Fitting a Minibinder to the Helical Surface of RecX

How can two helices grip a surface on which hydrophobic side chains lie among acids, bases and exposed backbone? Covering the greasy parts is favorable, but every polar group buried along the way gives up water and needs a new partner. That was the problem posed by this site on the regulatory protein RecX from a Gammaproteobacteria bacterium. All structures and binding outcomes described here were computed, not measured.

The target sequence: MTEYDKCLASAQKSLAMREHSKFQLINKLKNKSFDTDIINSVLEHLHNSGFQSDERYTEEYIRYRQNSGYSYEKIVYELKSNGISSDVININLCKFSDDYDVLFEFAKLKIRDRDLEEQKFLARHINNFKARGFENSIILKVIENIKSYEK

The starting design, a 64-residue minibinder: MSEDEEEREFKREVVESAILMIRRRIRYFLRKTEGAPPEEREAELRKLIDQIRSLLALVARRVR

Predicted starting complex, target first:
């Protein structure tokens, strides 16, 4: 088998498992020591055939990360780190739910009734929400509304 | 493993990966077009069929 055939098969194997950004695939194939000109040819073919798409990757990434309780700002940062351009993110802006709604749904799943009664558990949740990229004003509003919801 | 056995296993993996890729694209099509007007659904289906044809042509070349 040619180096091109091996490179294409490796890229196909990755895409069979999940969507990938072009940048992620380039890095994976470079780590397997494929020639750069061959990598570029393979990815051009897969892009032109529609089986690699940064737009589709971004749409699915946003969905997955929001369902996992991450903020808009955090997800945009991660998308850029994965090589997604601002243009591709802008095309997918309508796929983002409001951070309040994302955090409220996540907090309903994570916060137990007892956690609202003890400061150390509540502080742990607040720190987790900050690490997930949510602004303090949104965190405080969600905590306040969760207390009302549980009553 | 002999070179002939490696070649046969490689060709099988290429076919299997192509099948999984097609299945993923079909699932995406179904989700993207859920509740879409018939004209929009038809345009997306034509695009999907063209993409599947391209992948199958590529696979056929590699499993000869």
């Amino acid at each position: 088998m040619t180096e091109y055939d091996k490179c294409l098969a490796s890229a196909q194997k990755s895409l069979a498992m999940r969507e990938h950004s072009k940048f992620q695939l380039i890095n994976k194939l470079k780590n397997k020591s494929f020639d750069t000109d061959i990598i570029n040819s393979v990815l051009e073919h897969l892009h032109n055939s529609g089986f690699q798409s940064d737009e589709r990757y971004t749409e699915e990434y946003i969905r997955y990360r929001q369902n996992s309780g991450y903020s808009y700002e955090k997800i945009v940062y991660e998308l850029k780190s994965n090589g997604i351009s601002s243009d591709v993110i802008n095309i997918n802006l309508c796929k983002f739910s409001d951070d309040y709604d994302v955090l409220f749904e996540f907090a309903k799943l994570k916060i137990r009734d007892r956690d609202l009664e003890e400061q150390k558990f509540l502080a742990r949740h607040i720190n987790n929400f900050k690490a997930r990229g949510f602004e303090n004003s949104i965190i405080l509003k969600v905590i306040e509304n969760i207390k009302s919801y549980e009553k | 493993m002999s070179e002939d056995e490696e070649e046969r296993e490689f060709k099988r993996e290429v076919v299997e990966s192509a099948i999984l890729m097609i299945r993923r694209r079909i699932r995406y099509f179904l989700r993207k077009t859920e509740g879409a007007p018939p004209e929009e659904r038809e345009a997306e289906l034509r695009k999907l069929i063209d993409q599947i044809r391209s992948l199958l042509a590529l696979v056929a070349r590699r499993v000869r």

Each mutant was built on, and compared with, the best design so far, which I call the template. Edits always refer to the binder.

The first mutant, p.Arg25Tyr + p.Arg62Gln, was predicted to bind about as well as the template. On helix 1, Arg25 had lain against target Phe51 and Arg56, close to a like charge. Tyrosine kept the Phe51 contact and hydrogen-bonded to its backbone, while on helix 2, Gln62 let go of target Asp5 and Leu8. Gains and losses may have cancelled, and the template stayed.

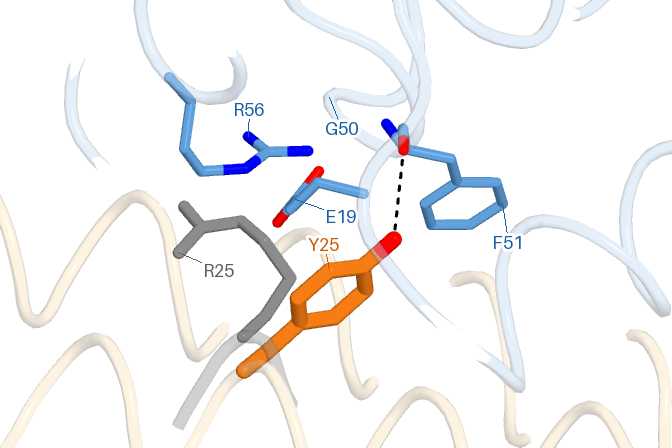
The p.Arg25Tyr edit near target Gly50, Phe51 and Arg56, with the old side chain gray, the new one orange and target residues blue. Dashes in these pictures mark polar contacts in a single prediction; some don't hold up in repeat predictions, and the text doesn't count them.

The pair p.Phe10Val + p.Ile52Tyr severely compromised predicted affinity. Phe10, on helix 1, had covered target Met1, Asp5 and Ala9, whereas valine reached only Met1. Tyr52, on helix 2, found no lasting partner. Lost coverage was a plausible cause, though either edit could have been responsible.

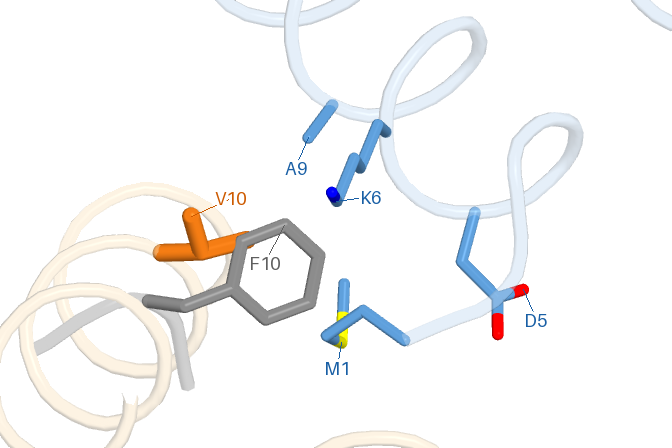
The p.Phe10Val edit with target Met1, Asp5 and Ala9.

For p.Arg25Met, affinity was estimated to be lower than the template's. Methionine still touched target Phe51 but no longer met Arg56. Removing an apparent repulsion thus brought no benefit, perhaps because arginine's packing outweighed it.

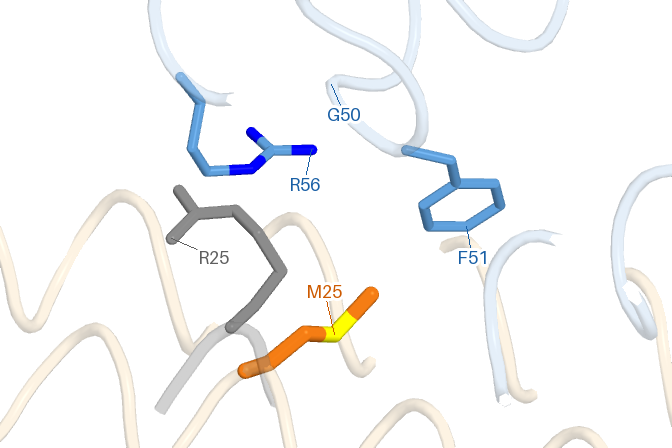
The p.Arg25Met edit beside target Phe51 and Arg56.

Next came p.Ser17Asp + p.Arg24Lys, which neither helped nor hurt modelled binding. Both lay on helix 1. Aspartate extended serine's contact with target Gln12 to Lys13 and Ala16. Lysine stayed near the target but lost arginine's hydrogen bonds to the backbone of Leu15, Ala16 and Met17. Neither edit was kept.

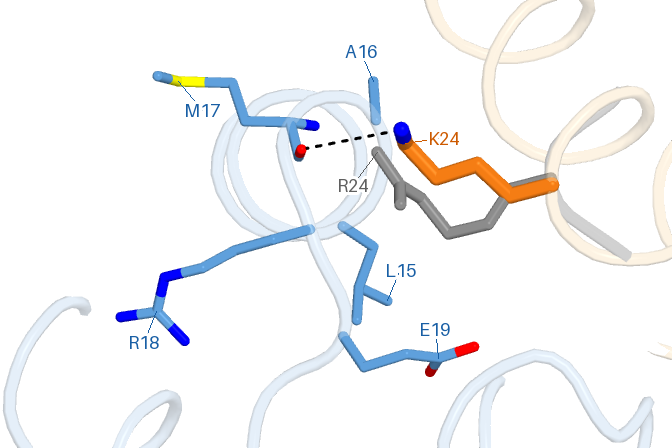
The p.Arg24Lys edit with target Leu15 through Glu19.

According to the prediction, p.Ser17Asn + p.Gln51Ser bound better than the template. Asn17 spread across target Gln12, Lys13 and Ala16. On helix 2, Gln51 had rested against target Ser49 and Gly50; the shorter serine hydrogen-bonded to the Ser49 backbone and touched Phe51. Binder Glu13 also gained a salt bridge with target Lys13. The credit could not be divided, and both edits entered the template.

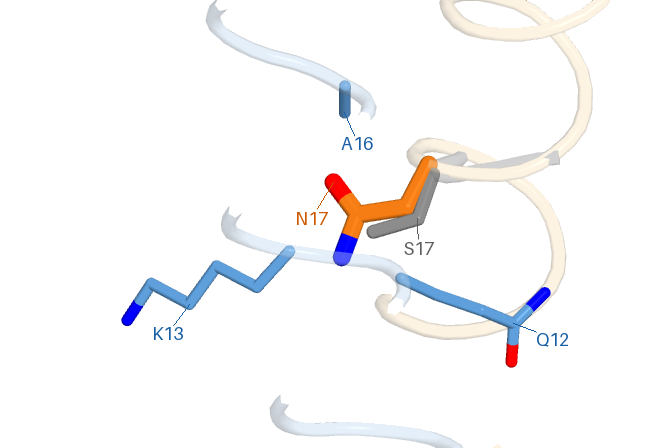
The p.Ser17Asn edit with target Gln12, Lys13 and Ala16.

The combination p.Asn17Arg + p.Leu20His sharply reduced computed affinity. Arg17 lost target Gln12 and brought a positive charge beside Lys13, whose salt bridge with binder Glu13 disappeared. His20, on helix 1, touched target Ala16 just as leucine had. Repulsion might have contributed, but the histidine could not be excluded.

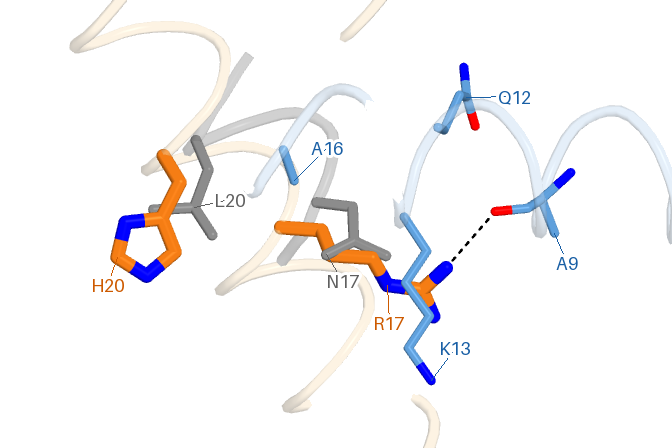
The p.Asn17Arg + p.Leu20His edits near target Gln12, Lys13 and Ala16.

With p.Arg25Met + p.Ala43Arg, estimated affinity fell below the template's. In this background, Arg25 also hydrogen-bonded to the backbone of target Gly50, which a methionine side chain cannot do, and only the Phe51 contact survived. Position 43, on helix 2, stayed clear of the target, so the result echoed methionine's earlier showing alone.

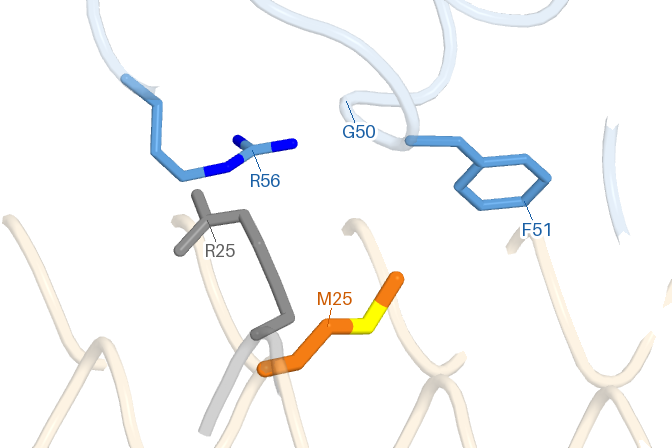
The p.Arg25Met edit with target Gly50, Phe51 and Arg56.

Binding was then evaluated for p.Ile22Ala + p.Arg31Lys, which hurt it in the prediction. On helix 1, alanine only grazed target Phe51, against which isoleucine had packed. Lys31 lost arginine's salt bridge with target Glu60 yet remained near the positive Arg63. Keeping the charge had not preserved the interaction, although either loss could have mattered.

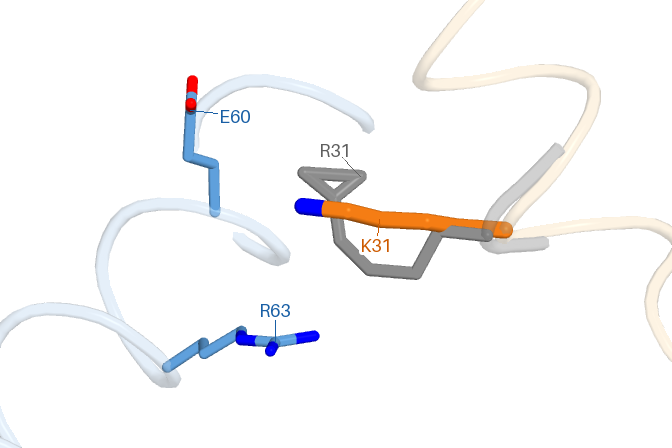
The p.Arg31Lys edit facing target Glu60 and Arg63.

The p.Leu58Met mutant was predicted to bind much like the template and was not adopted. Both side chains reached from helix 2 to target Leu8 and His45, suggesting that this patch accepted either hydrophobic shape.

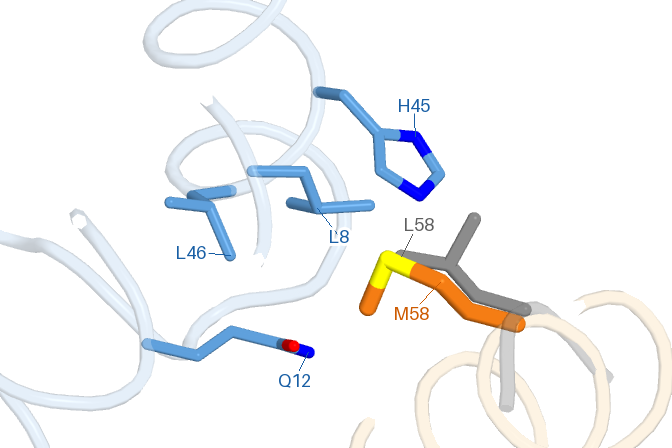
The p.Leu58Met edit with target Leu8 and His45.

Together, p.Leu20Tyr + p.Tyr28Gln greatly weakened expected affinity. Tyr20 made only glancing contact with target Ala16. Tyr28, on helix 1, had lain across target Arg56, Glu59 and Glu60, hydrogen-bonding to Glu59. Glutamine lost Glu59 and bonded to Glu19 and Glu60 instead. Those new bonds evidently did not offset the combined cost.

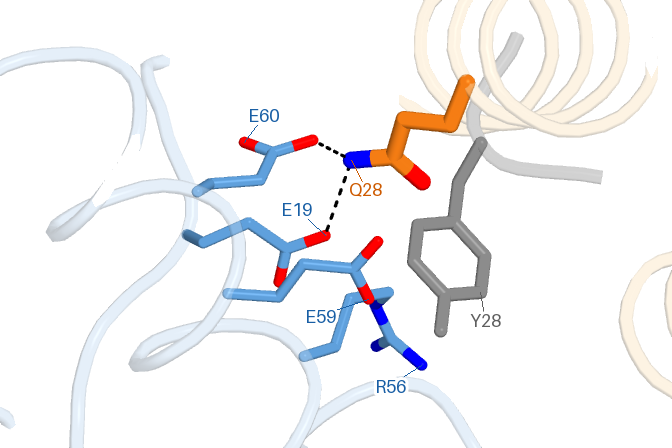
The p.Tyr28Gln edit among target Glu19, Arg56, Glu59 and Glu60.

The affinity of p.Ile22Leu was estimated to be lower than the template's. Leucine has the same atoms as isoleucine but branches one carbon farther out, and it did not hold contact with target Phe51. Shape, beyond hydrophobicity alone, seemed to matter here.

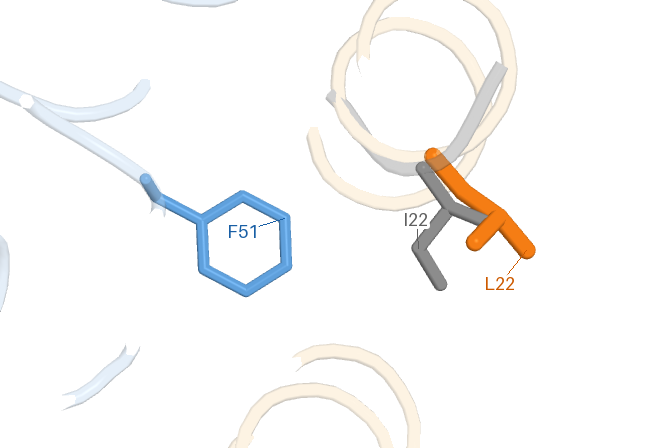
The p.Ile22Leu edit beside target Phe51.

On its own, p.Tyr28Ser hurt modelled binding badly. Serine scarcely reached target Arg56 and lost Glu59 and Glu60, while the salt bridge from binder Arg31 to Glu60 also vanished. Tyrosine apparently supplied both a broad surface and a well-placed hydroxyl, a combination that neither serine nor glutamine offered.

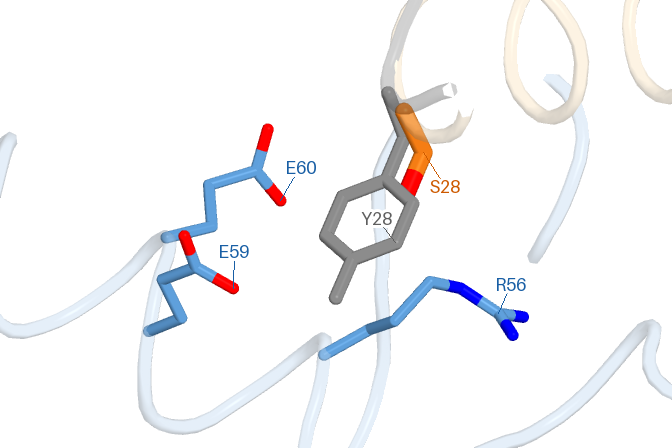
The p.Tyr28Ser edit with target Arg56, Glu59 and Glu60.

According to the prediction, p.Ser51Val bound about the same as the template, which was retained. Valine gave up the hydrogen bond to the backbone of target Ser49 but lay against Gly50 and Phe51. Packing may have substituted for the polar contact.

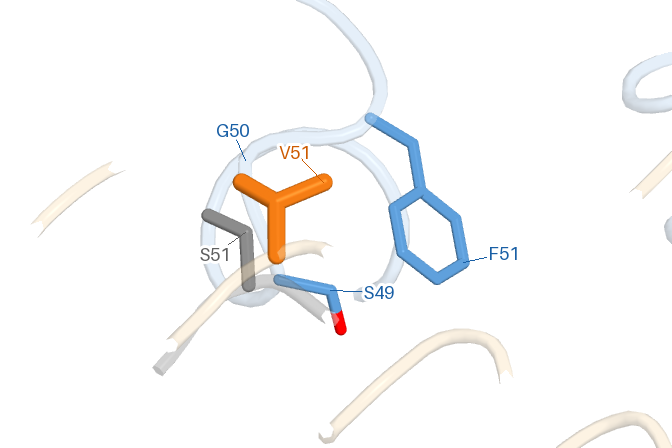
The p.Ser51Val edit with target Ser49, Gly50 and Phe51.

The pair p.Asn17Gln + p.Arg25His strongly compromised predicted affinity. Gln17 retained target Lys13 and Ala16 but lost Gln12, as did binder Met21. His25 kept the Gly50 backbone bond and the Phe51 contact but no longer reached Arg56. The loss could not be assigned to one edit.

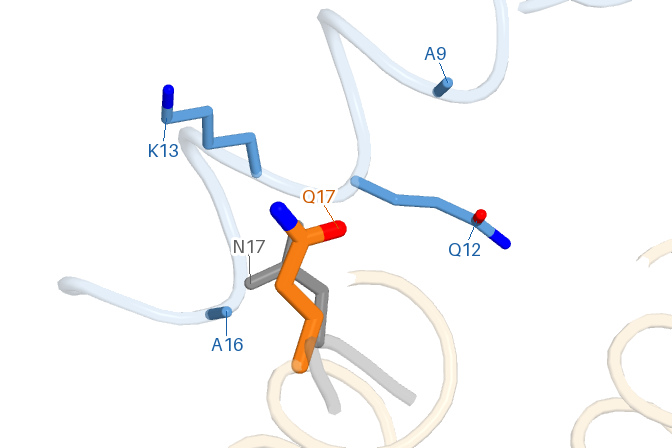
The p.Asn17Gln edit near target Gln12, Lys13 and Ala16.

For p.Asn17His, estimated affinity was close to the template's, and asparagine stayed. Histidine touched the same target residues, Gln12, Lys13 and Ala16, which may explain why it was tolerated even though binder Glu13 lost its salt bridge.

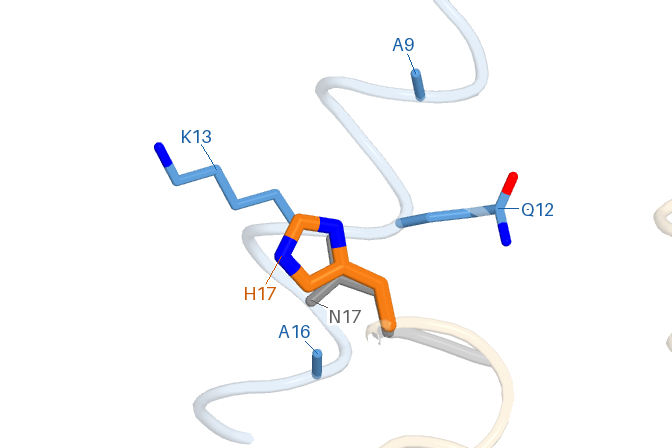
The p.Asn17His edit against target Gln12, Lys13 and Ala16.

Binding was computed for p.Arg24Glu, which made little difference and was not kept. Arginine had donated hydrogen bonds to the backbone of target Leu15, Ala16 and Met17 and touched Arg18 and Glu19. Glutamate merely brushed Leu15 and Ala16. The contacts did not explain this tolerance: an impressive network can be dispensable in a prediction.

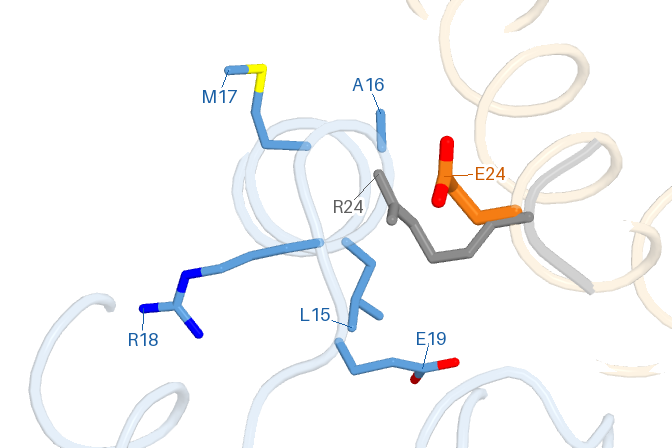
The p.Arg24Glu edit alongside target Leu15 through Glu19.

The p.Arg25Asp + p.Ser54Gln mutant was predicted to bind far worse than the template. Aspartate might have complemented target Arg56, but this short side chain lost every steady contact arginine had made. On helix 2, Gln54 added a hydrogen bond to target Ser49 and a contact with Phe51. I would suspect position 25, although the edits were not separated.

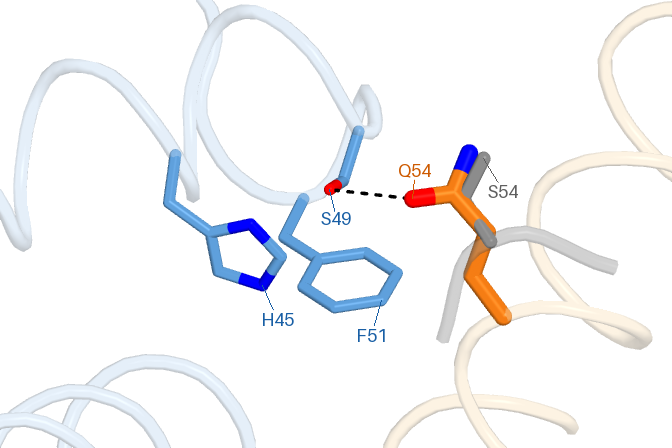
The p.Ser54Gln edit with target His45, Ser49 and Phe51.

The single edit p.Arg62Gln boosted predicted affinity and joined the template. Arginine had formed a salt bridge with target Asp5; glutamine instead lay against Leu8 and hydrogen-bonded to Gln12. A neutral amide may have suited that partly hydrophobic surface. It had made neither contact in the first mutant, so its effect may have depended on the surrounding sequence.

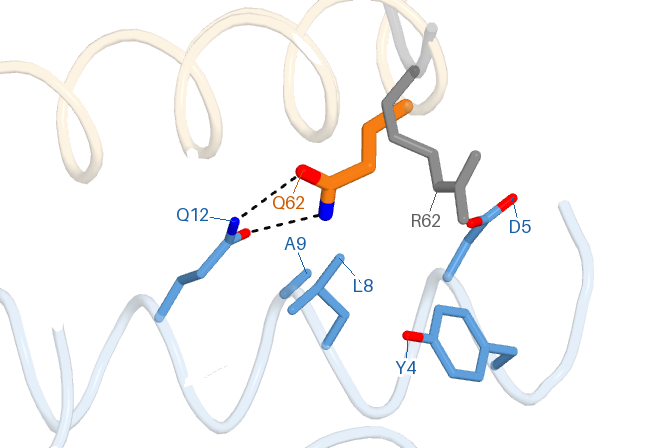
The p.Arg62Gln edit with target Asp5, Leu8 and Gln12.

With p.Leu20Lys + p.Glu44Lys, estimated affinity rose above the template's, and both edits were kept. Lys20 touched target Ala16 as leucine had, and position 44, on helix 2, had no stable target contact before or after. Elsewhere, binder Ile22 regained target Phe51 and binder Lys32 met Glu59. The edited residues' own contacts did not explain the gain.

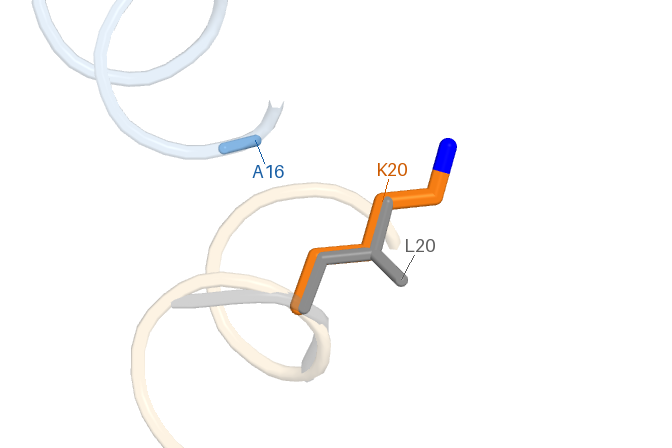
The p.Leu20Lys edit next to target Ala16.

That mutant was the best overall, carrying p.Ser17Asn + p.Leu20Lys + p.Glu44Lys + p.Gln51Ser + p.Arg62Gln. It was predicted to bind far better than the starting design, with a confidently modelled interface.

The final sequence: MSEDEEEREFKREVVENAIKMIRRRIRYFLRKTEGAPPEEREAKLRKLIDSIRSLLALVARQVR

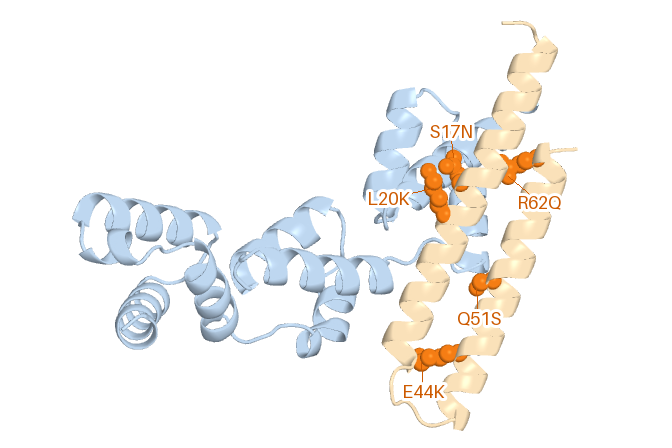
The final complex, with the target pale blue, the binder pale orange and side chains that differ from the start as orange spheres.

What, then, did this target want? The predictions favored enclosing target Phe51 with binder Met21, Ile22, Arg25, Ser51 and Leu55. Isoleucine was preferred to leucine at 22, and Met21 and Leu55 were never varied. Position 25 seemed to need a long or large side chain with a hydrogen-bond donor: arginine served, tyrosine was tolerated in one pair, and methionine fell short, as did pairs containing histidine or aspartate. At the target's charged patch, the predictions favored Tyr28 across Arg56 and Glu59 and, less certainly, Arg31 paired with Glu60.

Along the target's first helix, they favored leucine or methionine at binder position 58 and glutamine at 62. Paired edits pointed more tentatively to phenylalanine at 10, asparagine or histidine at 17 and a flexible chain, leucine or lysine, at 20. Position 51 accepted small residues, polar or not, and position 24 was permissive. The predictions argued against shrinking Tyr28 or trimming the packing around target Phe51 and, on the evidence of pairs alone, against arginine or glutamine at 17 and rings at 20.